# Reshaping a minibinder against GrpE

The binder covered a mostly helical surface of the nucleotide exchange factor GrpE from Omegavirus, where small alanines and a few larger nonpolar side chains lay among many acidic ones. This 65-residue minibinder met that surface mainly with its second helix, helped by a loop near its N-terminus. Nothing was measured at the bench: all structures and outcomes here came from computational prediction.

Target sequence: MSLSRPSTPRKEPERQQVDTRPPGADDLDPVTVEKRIQELVEALDAALLEWRALFRAHKEADRNFDQAYALAKINVDKDVPYNDRGQYATLETMDEREAKDIALEAFKYAEERLDAIKKALSAWQSLSNSIRAAYLNAR

Starting binder: MDFEDIDFSDDDAALRALEELEEEVENALSSSGSGSDEAKQYAELLLRLIRILIRIRRRRRRRRR

The two are predicted to dock like this:
């Protein structure tokens, strides 16, 4: 009997960084190698989606800064001396510039992460192929 | 909810989505005390971005009045 509502179910697991280390000389267990490959494939799919989202966020922040700066120059307070209009626009758009910079940093992080996953997957797939070839040749 | 779900063409909808995303990331950070340092750094970077975007949109909304 459960008339009382249970606690809200936990949200999806937090974003975990998959281990992207390349295989070493002791990574010869085929079960472990295949498990690692599966983990990296799942991580690759997630990383591609995140890369796309952060690419769009970066481009949006970049466009938003350009627009905000142009509008600030156009709408400068008429009491501001003409030679100070650039300084006025800069001060009015410091948040938009910061957002542009942070979004670029986040996008670059996602891109580096995606590259690391691709490289790790390629290395573990090569090890898997070598293990398979060794089994076929061993008797 | 991810950044990809946010419709930036509607300022009020974008603000609500960003506020929801802020809460999700904050909850993930507080519940992942044993997560990797890299994952924590990334989540903190995302949180900084979300917060500045919220501030910009709130200021823009105030200026429309």

Each design was made from the best one so far, called the reference, and compared with it. The starting binder was the first reference.

## 1. R60Y

Replacing R60 with tyrosine, late in the binder's second helix, raised computed binding. The arginine had hydrogen-bonded to target N64, whereas the tyrosine bonded to both N64 and E96. Its rigid ring probably held the hydroxyl where it could serve both partners. Although binder R55 lost its salt bridge to target E98, this design became the reference.

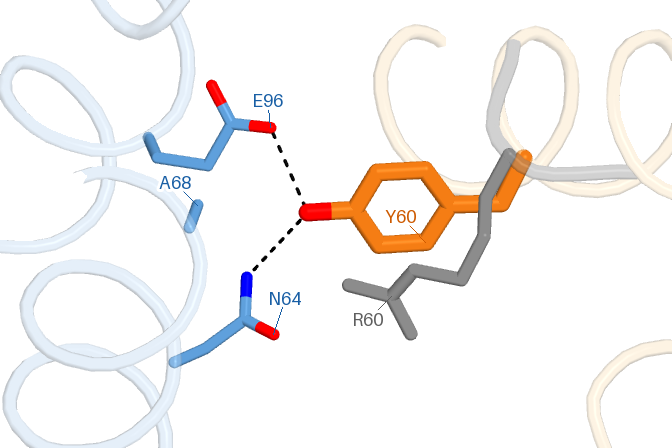
R60Y beside target N64, A68 and E96, with the old side chain in gray, the new one in orange and target residues in blue. Throughout, dashed lines are the polar contacts of just the one model drawn; the text follows the consensus of the predictions, so the two can differ.

## 2. E4A

Computed binding went up with E4A, in the binder's N-terminal loop. The glutamate had only grazed target L49, A53 and R56, and the alanine still brushed L49 and A53. Binder L46 also lost its packing against target L54, so the contacts did not explain the gain. Removing a negative charge near an acidic surface may have helped. E4A joined R60Y in the reference.

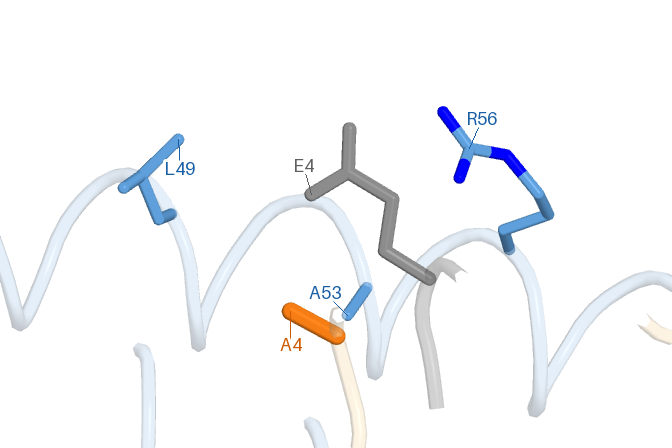
E4A near target L49, A53 and R56.

## 3. Y42L and L53Q

Together, Y42L and L53Q in the second helix sent computed binding sharply down, and the binder could no longer be placed reliably. Binder Y42 had hydrogen-bonded to target E50 and rested against E50, L54 and Y109, while binder L53 had only skimmed target A99. Leucine lacks tyrosine's hydroxyl and reach, but a polar glutamine might also have unsettled the binder's fold. Neither replacement was tested alone, and both were discarded.

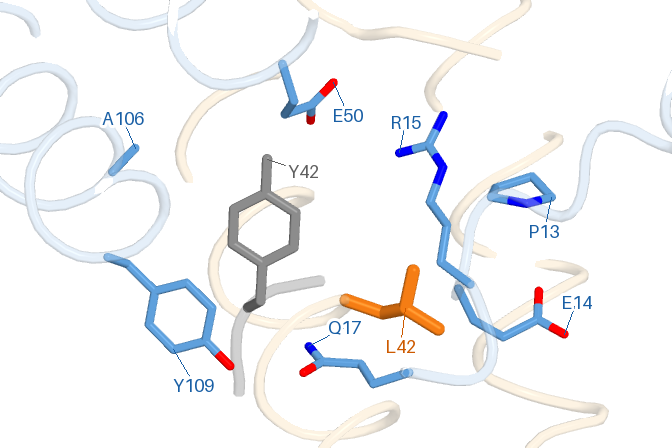
Y42L, laid onto the earlier design's pose, near target Q17, E50, A106 and Y109.

## 4. E24D and E38Y

The pairing of E24D in the first helix with E38Y in the second left computed binding about level. Binder residue 24 went from no lasting contact to a faint touch on target R5. Binder Y38 kept the glutamate's backbone hydrogen bond to target Y109 and added packing against Y109 and R113. As the binder shifted, its Q41 hydrogen-bonded to Y109 and its L45 settled against that same ring. The extra contacts brought no net benefit, so the reference stayed.

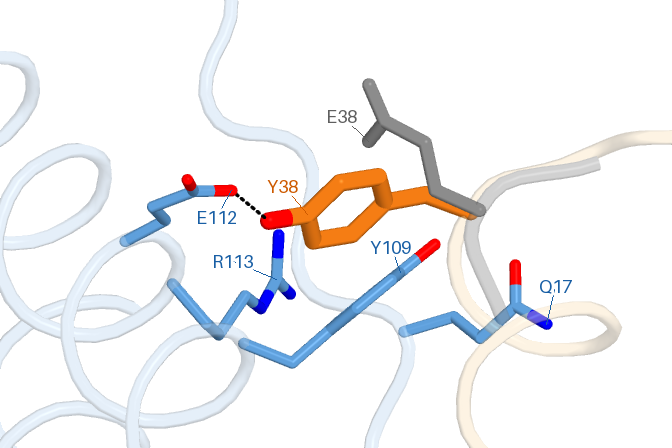
E38Y beside target Q17, Y109, E112 and R113.

## 5. Y60A

With Y60A, computed binding fell. Alanine was too short to reach target N64 or E96 and had no side-chain group for hydrogen bonding. This supported the idea that the binder's tyrosine contributed through those bonds, and Y60 was retained.

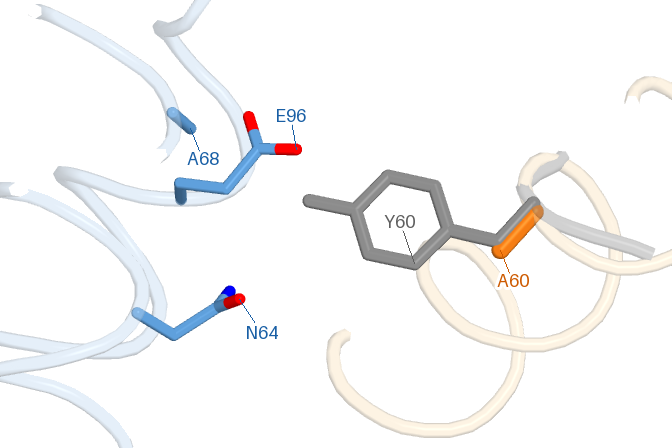
Y60A near target N64, A68 and E96.

## 6. L49Y

L49Y, midway along the binder's second helix, lowered computed binding. The leucine had nestled against target I102 and A103, and the tyrosine kept these partners while reaching A57 and A99 too. A bulky ring with a polar tip probably suited this nonpolar patch less well, despite touching more of it. The leucine stayed.

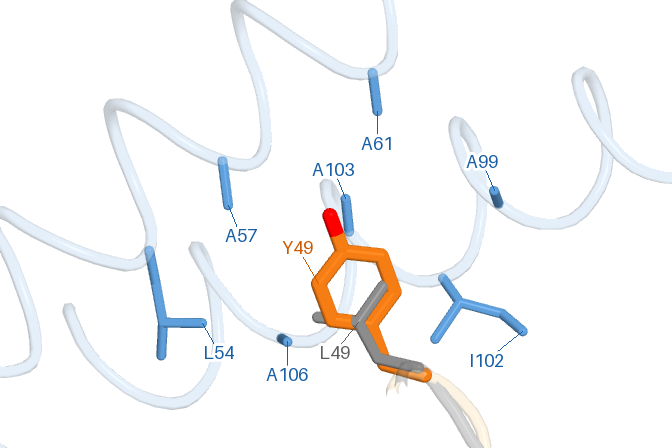
L49Y among target A57, A99, I102 and A103.

## 7. I52N

Computed binding dropped steeply when the second helix received I52N. Binder I52 had lain against target D95 and A99. The asparagine contacted E98 and A99, hydrogen-bonding to the former and to the latter's backbone. Those bonds probably failed to repay the cost of drawing a polar amide out of water, and the replacement was rejected.

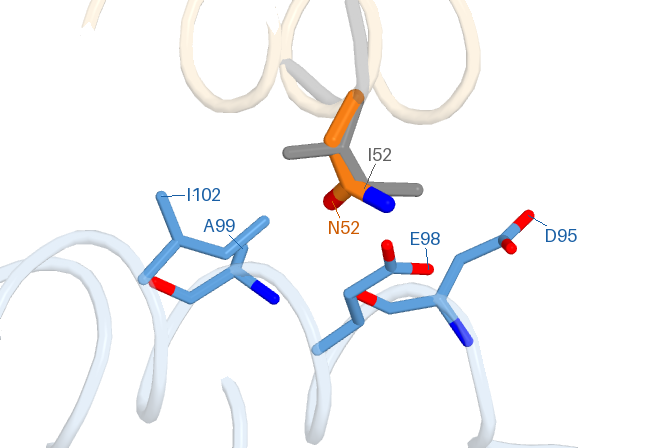
I52N beside target D95, E98, A99 and I102.

## 8. I52V

At the same binder position, I52V made little difference to computed binding. Valine preserved the packing against target D95 and A99 and also met E98, while binder R55 gained packing against D95. Set beside the asparagine, this suggested that nonpolar character mattered more here than exact length. The reference kept I52.

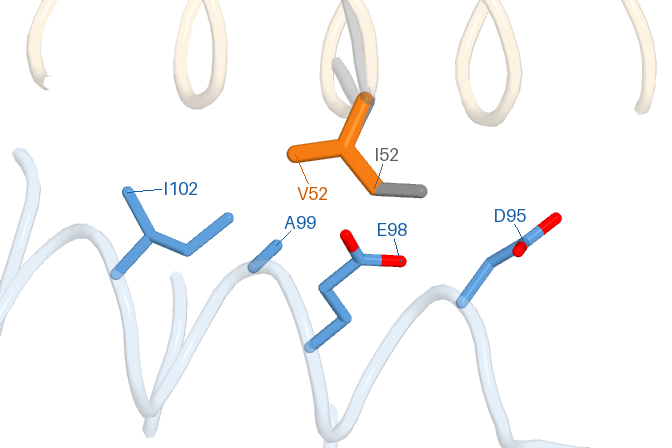
I52V beside target D95, E98, A99 and I102.

## 9. A39I and Y60F

A large fall in computed binding followed A39I and Y60F, both in the second helix. Binder residue 39 leaned on target Q17 before and after. Phenylalanine, lacking the hydroxyl, lost the bonds to target N64 and E96 and merely grazed E96. That loss was a plausible cause, though the bulkier isoleucine could have shared the blame. Neither was kept.

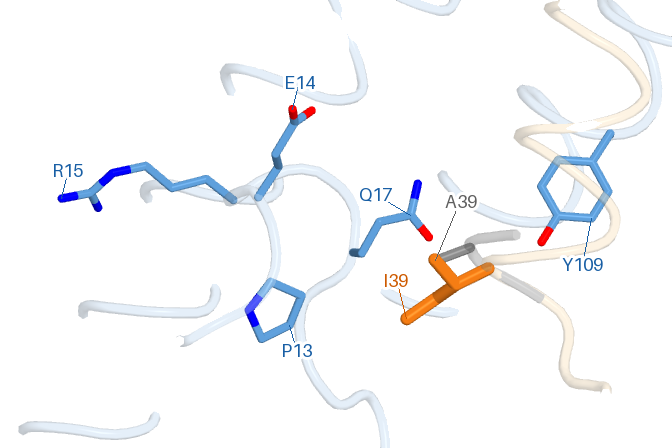
A39I near target P13, E14, R15, Q17 and Y109.

## 10. F3I

F3I, in the binder's N-terminal loop, brought computed binding down. The phenylalanine had covered target L54 and A57, but isoleucine held no lasting contact. Being nonpolar was apparently not enough without the ring's reach and breadth, so F3 remained.

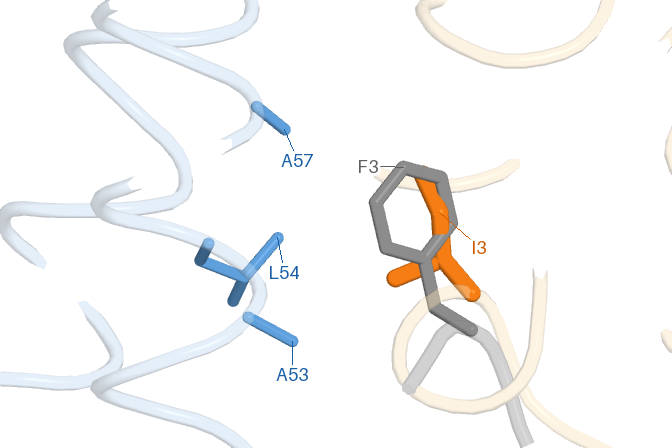
F3I near target A53, L54 and A57.

## 11. S36N

Computed binding held steady with S36N, in the loop between the binder's helices. The serine had no persistent partner, while the longer asparagine reached target Q17. A contact between two loops, both probably flexible, seemed to be worth little, and it was not carried forward.

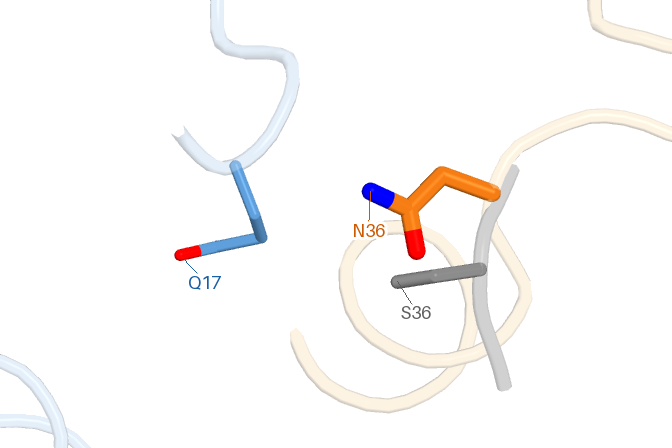
S36N beside target Q17.

## 12. F3H

Under F3H, computed binding went down markedly. The histidine lost the binder loop's hold on target L54 and A57, and the binder moved, bringing its L45 against target I102. A smaller, more polar ring was probably a poor match for that nonpolar spot. As with isoleucine, the phenylalanine was retained.

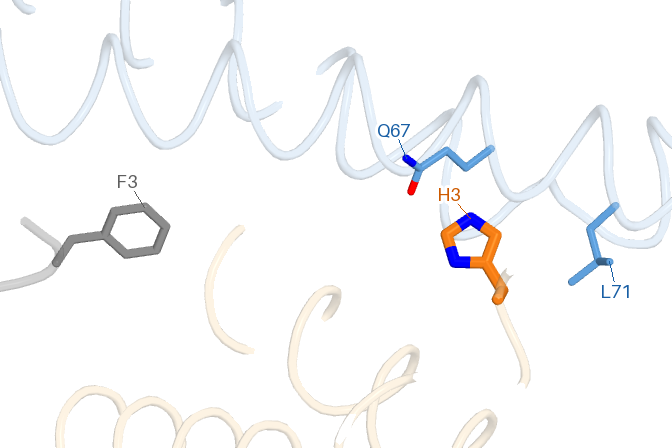
F3H, with the old binder laid onto the new pose, near target Q67 and L71.

## 13. D2S and F8Y

D2S and F8Y, both in the N-terminal loop, lifted computed binding. Binder residue 2 had no stable contact in either form. Where F8 had only brushed target E60, Y8 lay against R56, A57 and E60. Binder L46 regained target L54, although binder F3 let go of A57.

Tyrosine's polar tip may have suited the charged surroundings, and losing the aspartate may have eased repulsion from the acidic surface. Their shares could not be separated, and both entered the reference alongside R60Y and E4A.

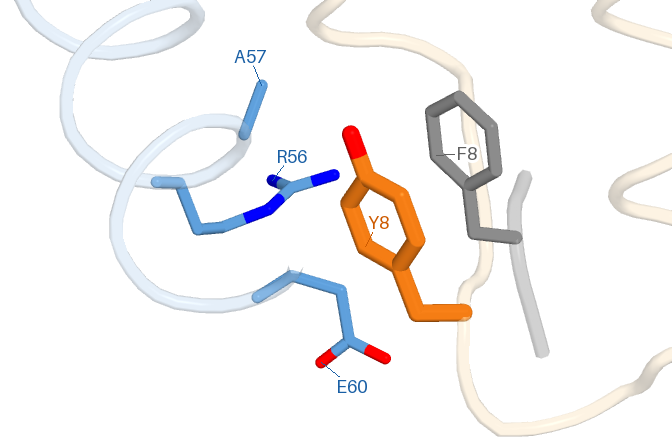
F8Y beside target R56, A57 and E60.

## 14. E24R

Reversing a charge in the binder's first helix with E24R left computed binding essentially unchanged. Neither side chain engaged the target consistently, so the charge here appeared to matter little. The reference stood.

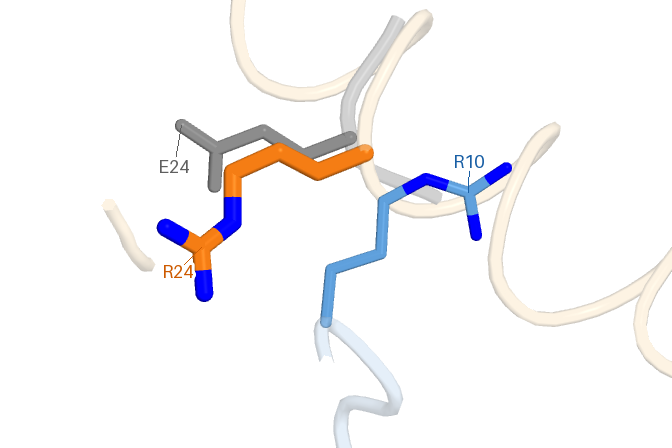
E24R near target R10.

## 15. N27D

N27D, also in the first helix, moved computed binding neither up nor down appreciably. Both asparagine and aspartate stayed without a regular partner on the target. Binder Y42 picked up packing against target A110, to no evident advantage, and the replacement was set aside.

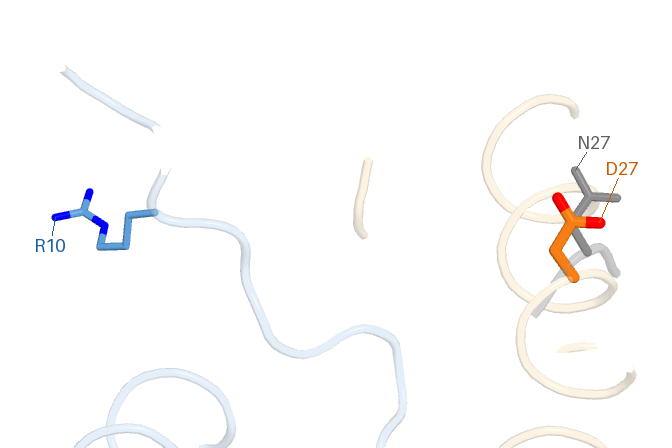
N27D near target R10.

## 16. S36F and Y60F

Combining S36F in the connecting loop with Y60F took computed binding down. Binder residue 36 lost its faint touch on target Q17, residue 60 lost its hydrogen bonds to target N64 and E96, and the binder changed position. The missing hydroxyl was again a suspect, but the phenylalanine in the loop could also have contributed. Both were dropped.

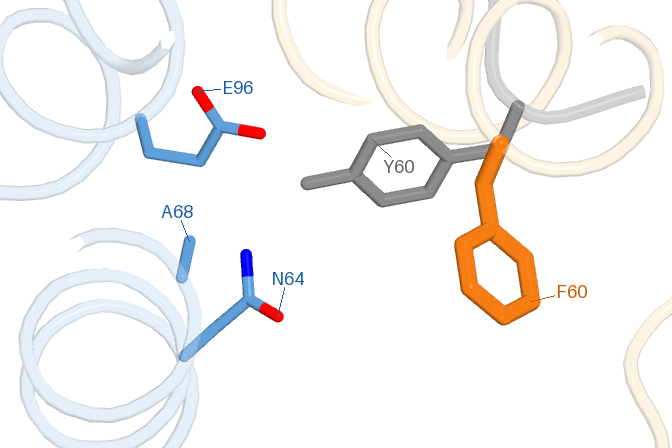
Y60F near target N64, A68 and E96.

## 17. I56L and Y60F

Computed binding declined sharply with I56L and Y60F in the second helix. Binder L56 rested on target D95 and E96 just as the isoleucine had, while F60 again went without the bonds to N64 and E96. Farther away, binder Y8 slipped off target R56 and E60. Every design containing Y60F had fared worse, which implicated the hydroxyl, though that replacement was never isolated. The reference was unchanged.

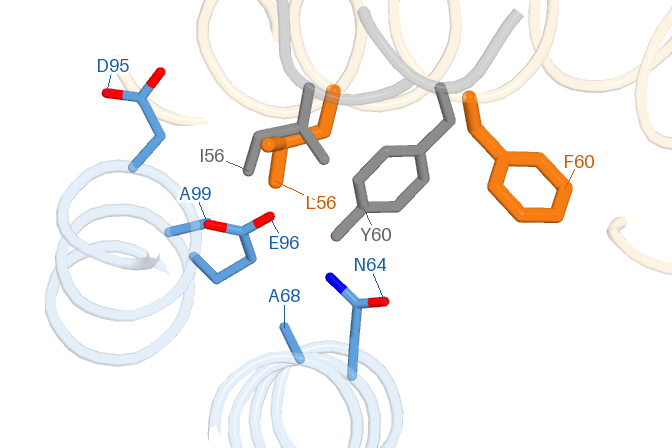
I56L and Y60F near target N64, D95, E96 and A99.

## 18. Y8F and Y60R

Restoring two starting residues through Y8F and Y60R reduced computed binding. Binder F8 kept target E60 but lost R56 and A57, and binder R60 bonded to target N64 without E96. Binder L46 also parted from target L54. The result agreed with the first design's preference for Y60 but could not establish what Y8 contributed separately. Both tyrosines stayed.

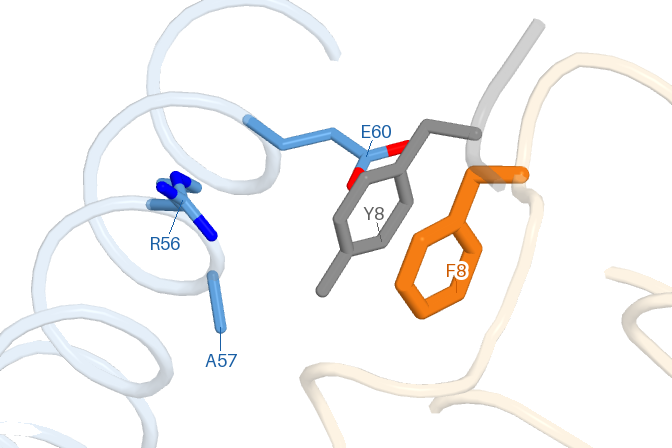
Y8F near target R56, A57 and E60.

## 19. L49V

L49V caused a steep loss of computed binding, and no dependable bound arrangement emerged. Binder L49 had fitted against target I102 and A103. Valine is shorter and less comfortable in a helix, so it may have left that patch underfilled. With the larger tyrosine also disfavored, the site appeared sensitive to size and shape, and leucine was kept.

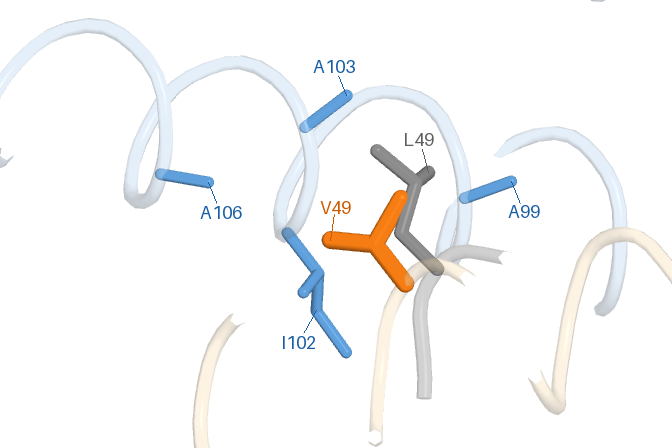
L49V near target A99, I102, A103 and A106.

## The resulting binder

Design 13 was the best overall, carrying D2S, E4A, F8Y and R60Y. Its computed binding was far above that of the starting binder, and its interface was predicted with confidence.

Final binder: MSFADIDYSDDDAALRALEELEEEVENALSSSGSGSDEAKQYAELLLRLIRILIRIRRRYRRRRR

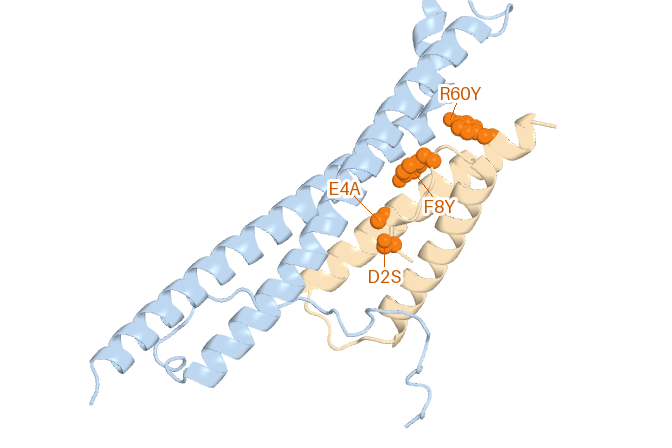
The final complex, with the target in pale blue, the binder in pale orange and the side chains that differ from the start as orange spheres.

## What this target wanted

Along the binder's second helix, the predictions favored leucine at 49 against target I102 and A103, isoleucine or valine at 52 over target A99, and tyrosine at 60 bonding to target N64 and E96. Binder Y42 joined target E50, L54 and Y109, though its importance was never tested alone. Binder L45, L46 and I56 added packing, while R55, R57 and R59 formed salt bridges to the target's acidic E60, D95 and E96.

In the binder's N-terminal loop, the predictions favored phenylalanine at 3 against target L54, alanine over glutamate at 4, and the pairing of S2 with Y8, whose ring met target R56, A57 and E60. The replacements tried at binder positions 24, 27, 36 and 38 offered no gain. The predictions argued against a polar amide at 52, a larger or smaller side chain at 49, giving up F3 or Y60, and assuming that more contacts made a better design.